Side-chain preferences of a minibinder against a YD repeat-containing protein

The surface covered by the binder lay on a YD repeat-containing protein from Pseudomonadota. At its centre were a tryptophan and a methionine from a helix, together with a phenylalanine and several small residues from loops. Further aromatic side chains on strands lay to one side, and charged residues lined the rim.

Target sequence: MQLTVSGYWILGMGIRFEVEYRALEAVLVNERVLVTFDWMAFDRNAPAQNFFCYDSSGNLLWRAPGIGMGAVDAYTGVTNETPLWVGNFSGFDCRIDETSGRVLETRFTK

Starting binder, 82 residues: MSELVRRFAELVERNGPRAALRAFKRLLDLFADEALAGVEDERERMRVYADLAAAFFRIYDEVRGGNVNVEERLEAIRRHFR

Modelled complex:
């Protein structure tokens, strides 16, 4: 379920909290709020690690690691909710464990 | 100015970072279709895509930073990657 991103606010479905960076996308899945931040908020010479998970109250639960692709290693948004797959600018899709944020699998899509 | 470059510039100006990212990734993937035509080896496809993505990533930074000659940058990419 897509949530509304307005400035630094994540809104919708009873969710309402503020985040540190400008978000590109926020998705509600099983009471977890999955946020893809604009990678320009992070070091552009390293993996952005710009995919975060919050609870419904806005407490950070985990931050997904990079996948070893250097500067183009930036998450682009959720591509499938269950199981959780997240796009990456490097041309990979990444299956992420929704409980821990660990990257379980990567798949080159081109 | 090519139609793709014009549409990208307009999307960046009008629609904010999420829409701009989606349009930008779509443009990257369209360029990748051309650059990867006839490239069969998966390792070579991965390398070509990574190089193209890096070039597009720099363009995205320039557009968001307000320092843009997007048409020239995309034309240079097209020539380099065919």
């Amino acid at each position: 379920m897509q949530l509304t991103v307005s400035g630094y606010w994540i809104l919708g479905m009873g969710i309402r909290f503020e985040v540190e960076y400008r978000a590109l996308e926020a998705v509600l899945v099983n009471e977890r709020v999955l946020v893809t931040f604009d990678w320009m908020a992070f070091d552009r010479n390293a993996p952005a690690q710009n995919f975060f998970c919050y609870d419904s109250s806005g407490n950070l639960l985990w931050r997904a690691p990079g996948i070893g692709m250097g500067a183009v290693d930036a998450y682009t948004g959720v591509t499938n909710e269950t199981p959780l797959w997240v796009g990456n600018f490097s041309g990979f899709d990444c299956r992420i464990d929704e409980t821990s944020g660990r990257v379980l699998e990567t798949r080159f899509t081109k | 100015m090519s139609e793709l470059v014009r549409r990208f510039a307009e999307l960046v100006e009008r629609n904010g970072p999420r829409a701009a990212l989606r349009a930008f990734k779509r443009l990257l993937d369209l360029f990748a279709d051309e650059a990867l035509a006839g490239v069969e080896d998966e390792r070579e496809r991965m390398r070509v895509y990574a190089d193209l993505a890096a070039a597009f990533f720099r363009i995205y930074d320039e557009v968001r930073g307000g320092n843009v000659n997007v048409e020239e940058r995309l034309e240079a990419i097209r020539r380099h990657f065919r």

All structures and outcomes described here were computed with a model, so they are plausible predictions that no measurement has confirmed.

The binder met this surface with its second and third helices. Helix 2 ran from target Leu24 across Phe89 to Lys110, and helix 3 returned from target Phe108 past Phe89 to Trp39, Met40 and Arg44. Every substitution was made in the binder, and each trial was built on and compared with the incumbent, the best design up to that point.

Trial 1 made p.Asn15Asp, at a loop position with no lasting contact with the target. It was predicted to be neutral and was not kept. The aspartate also found no partner, which probably explains why the added charge mattered little.

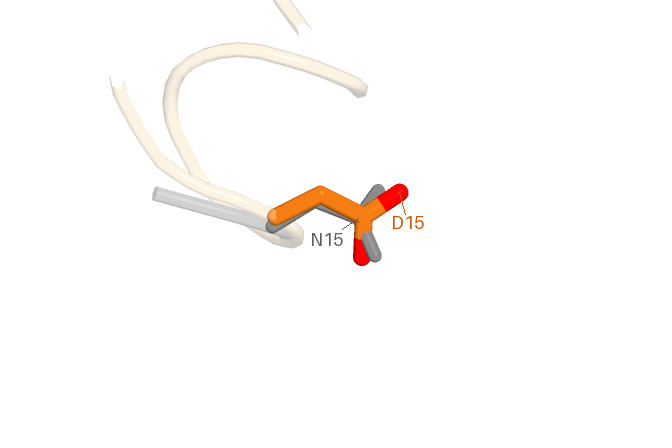
The p.Asn15Asp site, with the old side chain gray and the new one orange; target residues, blue in close-ups, are too distant to appear here. Only one of the repeated predictions is pictured each time, with dashes for its possible hydrogen bonds; only those that persist from model to model count as bonds in the text.

Trial 2 combined p.Arg45Leu and p.Tyr49Lys in helix 3. Arg45 had hydrogen-bonded to the backbone of target Lys110, and Tyr49 had lain against target Ser90, Gly91, Phe108 and Lys110. The variant ranked far lower, and it could not be placed reliably on the target. Losing the ring and bringing a positive charge near target Lys110 are plausible causes, although the lost hydrogen bond may also have counted.

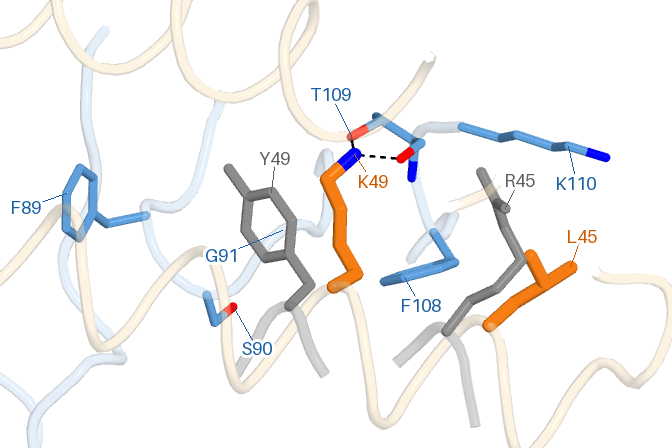
The p.Arg45Leu and p.Tyr49Lys sites, with target Ser90, Gly91, Phe108 and Lys110.

Trial 3 paired p.Arg18Lys in helix 2 with p.Asp61Trp in helix 3. Arg18 had touched target Leu24, hydrogen-bonded to Gln2 and formed a salt bridge with Glu25, while Asp61 had paired with target Arg44. The design ranked higher and became the incumbent. Lys18 stayed against target Leu24 and Glu25, and Trp61 spread over target Trp39, Met40 and Arg44. The broader packing may have outweighed the lost polar bonds, but neither substitution was tested alone.

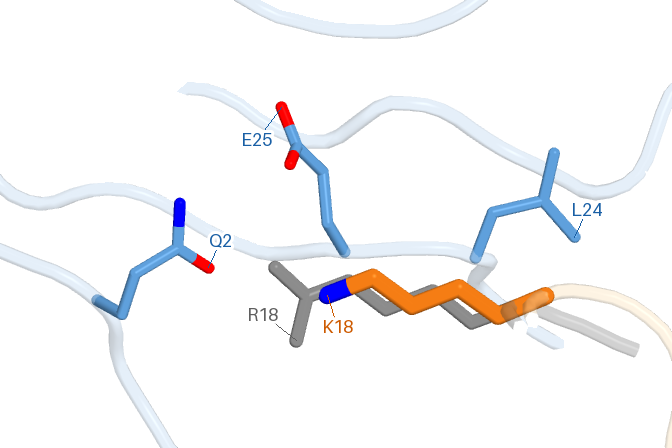
The p.Arg18Lys site, with target Gln2, Leu24 and Glu25.

Trial 4 introduced p.Phe57Lys in helix 3, where the ring had sat among target Trp39, Ala71, Val72, Ala74 and Phe89. The substitution was predicted to stabilize the complex and was carried forward. Lys57 lay along target Trp39 and Arg44 and hydrogen-bonded to the backbones of Arg44 and Ala71. A slender, flexible chain probably suited this partly polar site better than a rigid ring, with the amine able to reach backbone carbonyls.

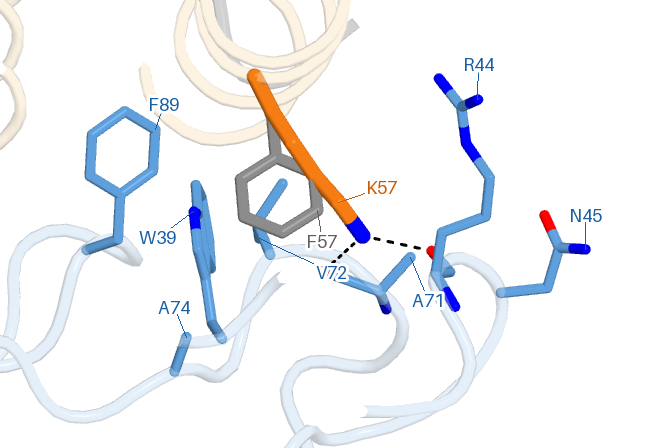
The p.Phe57Lys site, with target Trp39, Arg44, Ala71 and Phe89.

Trial 5 tested p.Leu21Asn with p.Tyr49Phe. Leu21, in helix 2, had rested on target Trp39, Thr76 and Phe89, and Tyr49 on the patch around target Gly91 and Phe108. The predicted effect was strongly negative. Phe49 kept the tyrosine's partners, whereas Asn21 lost the leucine's and only grazed target Leu24. This suggests that a polar amide was a poor match for the hydrophobic centre, without ruling out a role for the tyrosine hydroxyl.

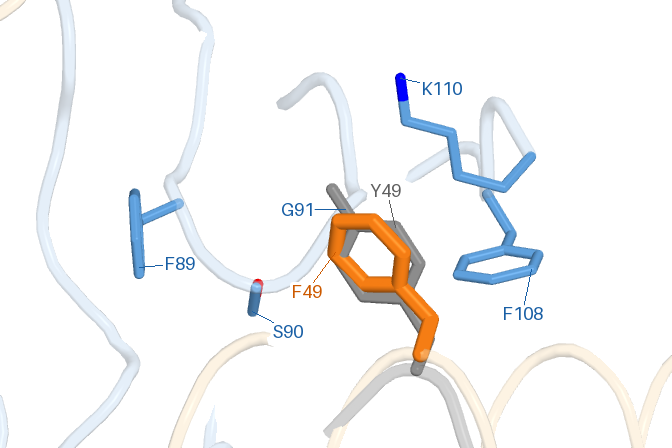
The p.Tyr49Phe site, with target Ser90, Gly91, Phe108 and Lys110.

Trial 6 brought together p.Asp29Glu, p.Ala53Tyr, p.Lys57Trp and p.Trp61Leu. On the target, Asp29 had touched Lys110; Ala53, Val72 and Phe89; Lys57, Trp39, Arg44 and Ala71; and Trp61, Met40 and Arg44. This set ranked far worse. No dependable binding arrangement emerged, perhaps because large rings at binder positions 53 and 57, a helical turn apart, kept helix 3 from settling on the surface.

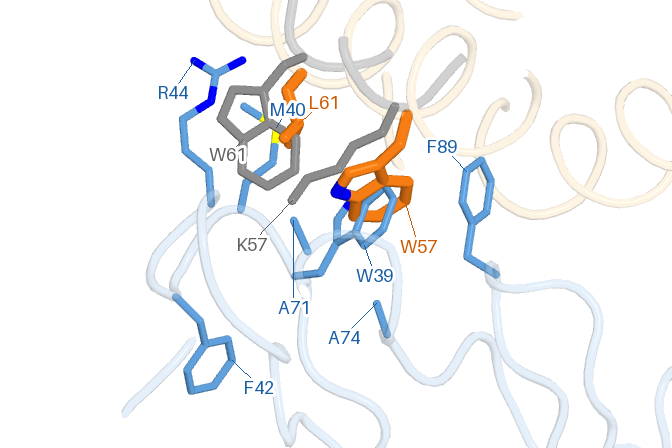
The p.Lys57Trp and p.Trp61Leu sites, with the variant overlaid on the earlier design's pose near target Trp39, Met40 and Arg44.

Trial 7 made p.Lys18Pro and p.Lys25Leu in helix 2. In this incumbent Lys18 touched target Leu24 and formed a salt bridge with Glu25, and Lys25 leaned on target Phe89. The pair was predicted to be deleterious. Pro18 retained only target Leu24, and Leu25 covered target Thr76 and Phe89, both of which binder Leu21 lost. The missing salt bridge or the displacement of that leucine could account for the decline.

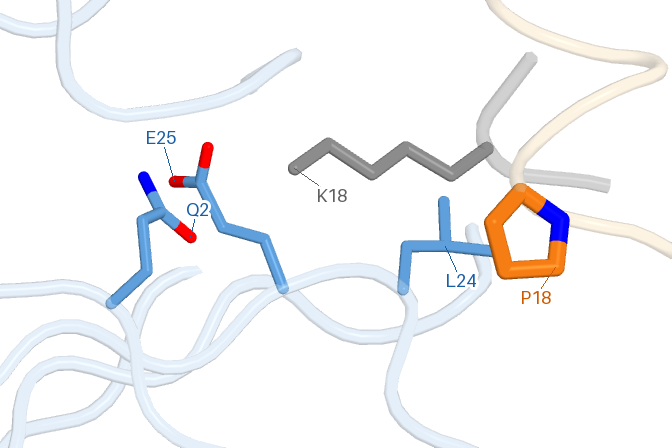
The p.Lys18Pro site, with target Gln2, Leu24 and Glu25.

Trial 8 joined p.Lys25Trp to p.Ala53Tyr. Both old residues had contacted target Phe89, and the alanine also met target Val72. The variant ranked far below the incumbent and had no trustworthy placement. Tyr53 was shared with trial 6, which hints that this position had little spare room, though it was never changed alone.

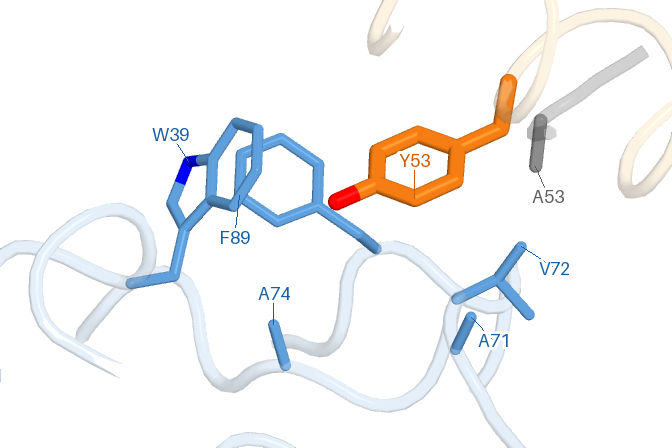
The p.Ala53Tyr site, with target Trp39, Val72 and Phe89.

Trial 9 tried p.Gly65Glu in helix 3, where the glycine had no regular partner. The ranking was essentially unchanged, so the incumbent stayed. Glu65 did form a salt bridge with target Arg44, but an exposed ion pair may barely repay the cost of shedding water.

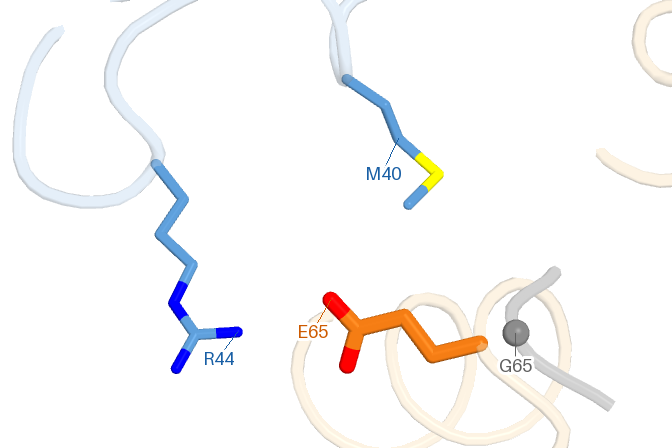
The p.Gly65Glu site, with target Met40 and Arg44.

Trial 10 comprised p.Lys18Phe, p.Leu21Arg, p.Arg45His and p.Phe56Tyr. Lys18 had engaged target Leu24 and Glu25, Leu21 the hydrophobic centre, and Arg45 the backbone of target Lys110, while Phe56 had brushed target Phe89. The combination was predicted to destabilize the complex greatly. Phe18 reached target Leu24, Asp38, Trp39 and Met40, and Arg21 left the centre to bond with the backbone of target Leu24. His45 and Tyr56 made only glancing contacts. As in trial 5, removal of binder Leu21 was a likely contributor.

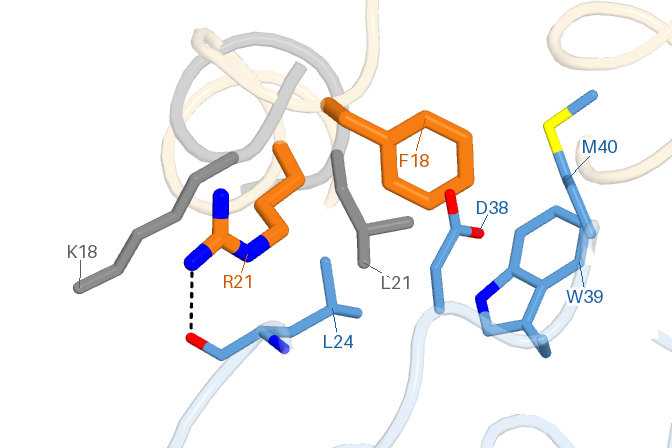
The p.Lys18Phe and p.Leu21Arg sites, with the old binder overlaid on the new pose near target Leu24, Asp38, Trp39 and Met40.

Trial 11 applied p.Lys25Val, p.Met46Leu, p.Tyr49Asp and p.Lys57Ile. Lys25 had touched target Phe89, Met46 target Phe92 and Phe108, Tyr49 the patch around target Gly91, and Lys57 the site beside target Trp39. The result ranked much lower, and its position on the target was uncertain. Replacing a well-packed ring with a short carboxylate may have been costly, but there were no reliable contacts to separate the causes.

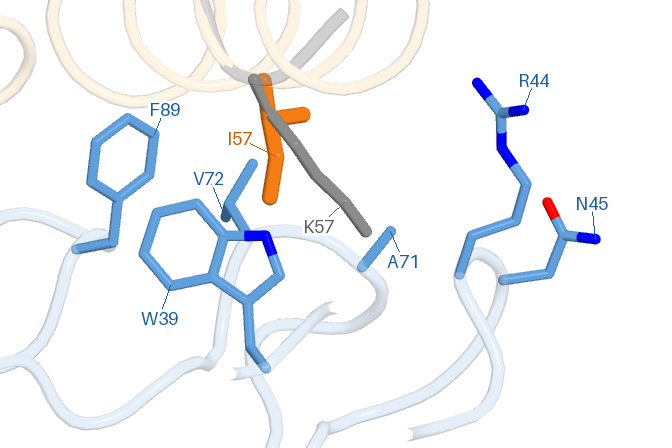
The p.Lys57Ile site, with target Trp39, Arg44, Ala71 and Phe89.

Trial 12 made only p.Leu28Ile, at a helix 2 residue lying against target Phe89. It ranked worse. Ile28 still met that ring, but binder Lys25 shifted from it to target Thr76, and the salt bridge to target Lys110 passed from binder Asp33 to Asp29. Branching nearer the backbone may have disturbed the local fit despite the similar hydrophobicity.

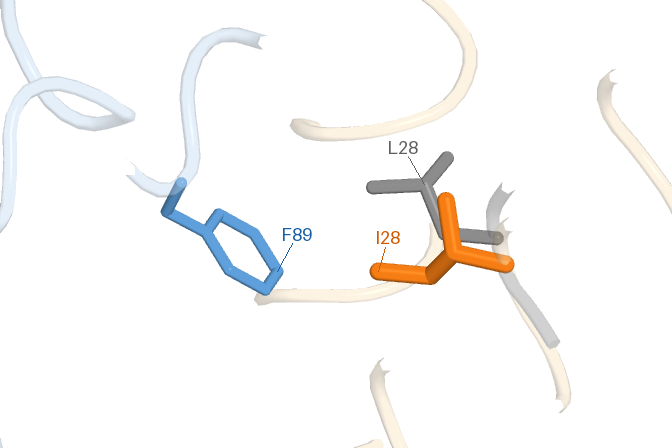
The p.Leu28Ile site, with target Phe89.

Trial 13 repeated p.Asn15Asp, with the asparagine still lacking a stable partner. The predicted effect was negligible, and the substitution was dropped. Once again the aspartate did not engage the target.

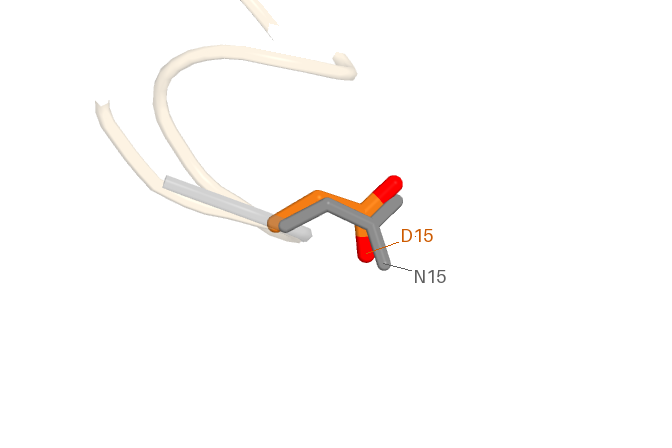
The p.Asn15Asp site, with no target residue near enough to draw.

Trial 14 grouped p.Leu36Glu, p.Arg45Lys, p.Tyr60Asn and p.Arg64Ile. Leu36 and Arg45 had contacted target Lys110, Tyr60 had covered target Trp39 and Met40, and Arg64 had touched target Met40 and paired with Asp38. Together they were predicted to be highly deleterious. Glu36 and Lys45 scarcely reached the target, Asn60 kept only target Trp39, and Ile64 only target Met40. Thinning both ends of the interface at once probably explains the size of the drop.

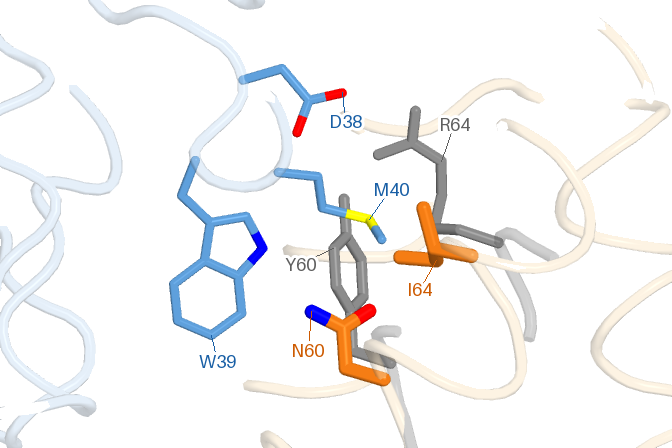
The p.Tyr60Asn and p.Arg64Ile sites, with target Asp38, Trp39 and Met40.

Trial 15 coupled p.Gly16Asp, at a loop position clear of the target, with p.Met46Arg, where the methionine had rested on target Phe92 and Phe108. The predicted effect was positive, and both entered the incumbent. Asp16 made no lasting contact, Arg46 kept the same aromatic partners, and binder Phe24 regained a contact with target Phe89 lost in trial 4. Arginine can stack favourably on aromatic rings, and aspartate can cap the start of a helix, but the contacts did not show which mattered, if either.

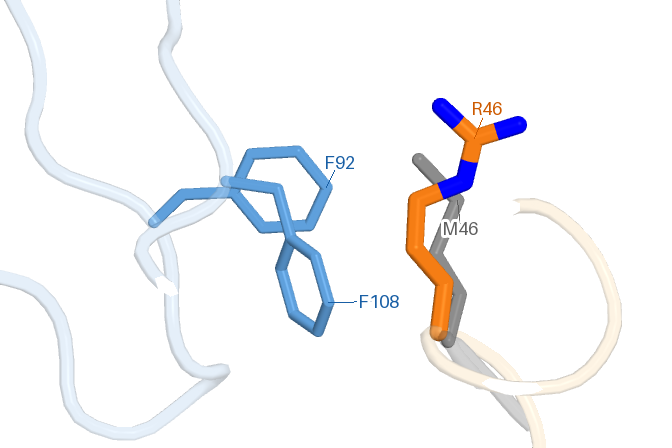
The p.Met46Arg site, with target Phe92 and Phe108.

Trial 16 tested p.Leu28Phe and p.Lys57Phe. Leu28 had contacted target Phe89, and Lys57 had lain along target Trp39 while bonding to the backbones of Arg44 and Ala71. The design ranked far worse. Both new rings met target Phe89, the backbone bonds disappeared, and binder Leu21 lost target Thr76 and Phe89. Crowding at the centre seems likely, and the result agreed with the preference for lysine in trial 4.

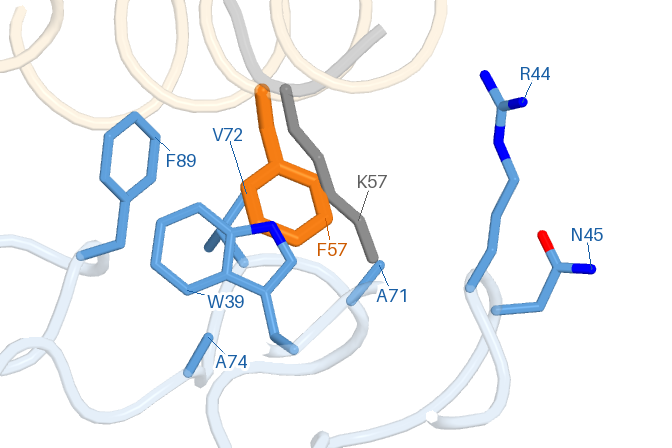
The p.Lys57Phe site, with target Trp39, Arg44, Ala71, Val72 and Phe89.

Trial 17 combined p.Asn15Asp, p.Trp61Asp, p.Val63Ala and p.Gly65Glu. By now Asn15 was hydrogen-bonded to target Arg22. Trp61 had covered target Trp39, Met40 and Arg44, while Val63 and Gly65 had no consistent partners. The variant ranked better and replaced the incumbent. Asp15 formed a salt bridge with target Arg22, Asp61 hydrogen-bonded to target Trp39 while still touching Met40 and Arg44, and Glu65 paired with target Arg44. Ala63 remained off the interface. Matching acids to the target's arginines plausibly helped, but Asp15 and Glu65 had each been neutral alone in earlier incumbents, so the gain may have depended on context.

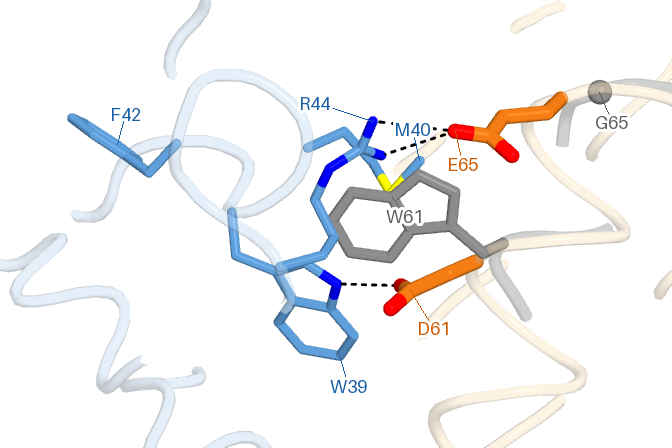
The p.Trp61Asp and p.Gly65Glu sites, with target Trp39, Met40, Phe42 and Arg44.

Trial 18 made p.Asp29Gln in helix 2, where the aspartate had formed a salt bridge with target Lys110. It ranked about level and was not adopted. Gln29 hydrogen-bonded to the same lysine, suggesting that a neutral polar partner sufficed at this edge.

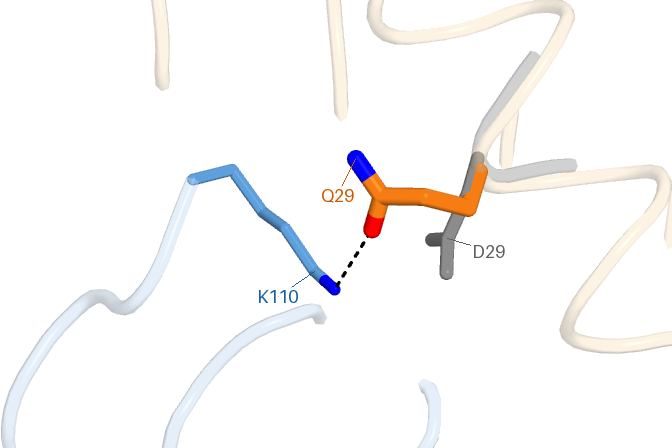
The p.Asp29Gln site, with target Lys110.

Trial 19 paired p.Lys57Met with p.Asp61Glu. Lys57 had touched target Trp39, Val72 and Phe89 and bonded to the backbone of Ala71, and Asp61 had engaged target Trp39, Met40 and Arg44. The pair was predicted to be neutral, leaving the incumbent in place. Met57 kept all those partners except target Ala71, Glu61 reproduced the aspartate's contacts, and binder Lys18 gained bonds to target Gln2 and Glu25. An unbranched shape at position 57 may therefore have mattered more than charge, unless the other changes compensated.

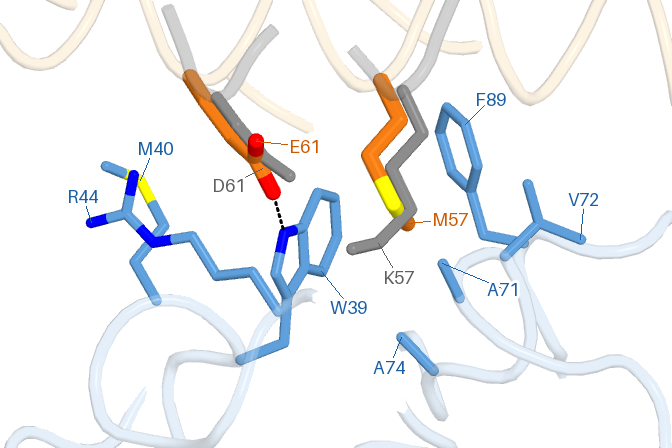
The p.Lys57Met and p.Asp61Glu sites, with target Trp39, Met40, Arg44, Ala71 and Phe89.

The best design overall came from trial 17. It ranked far higher than the start, and its interface was predicted with confidence. It carried p.Asn15Asp, p.Gly16Asp, p.Arg18Lys, p.Met46Arg, p.Phe57Lys, p.Val63Ala and p.Gly65Glu, with position 61 restored to aspartate.

Final binder: MSELVRRFAELVERDDPKAALRAFKRLLDLFADEALAGVEDERERRRVYADLAAAFKRIYDEAREGNVNVEERLEAIRRHFR

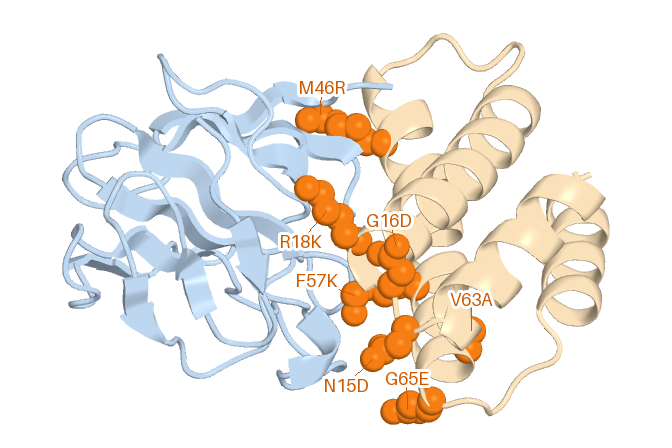
The whole final complex, with the target pale blue, the binder pale orange and the side chains that differ from the start as orange spheres.

For this target, the predictions favoured a closely fitted hydrophobic centre. Binder Leu21 spanned target Trp39, Thr76 and Phe89, while binder Leu28 and a small Ala53 also lay against that phenylalanine. Binder position 57 did best with a long, unbranched chain, either lysine or, alongside Glu61, methionine. Aromatic residues flanked the centre, with binder Tyr49 over target Gly91 and Phe108 and binder Tyr60 over target Trp39 and Met40.

At the rim, the favoured design placed binder Arg45 on the backbone of target Lys110, Arg46 against target Phe92 and Phe108, and Arg64 opposite target Asp38. Acids at binder positions 15, 61 and 65 faced target Arg22 and Arg44, although adding or removing a peripheral salt bridge alone had little predicted effect. The predictions argued against polar residues at binder position 21, isoleucine at 28, large rings at 28, 53 or 57, and charged replacements for Tyr49. Apart from isoleucine at 28 and phenylalanine at 57, these warnings rested on combined substitutions and were correspondingly less certain.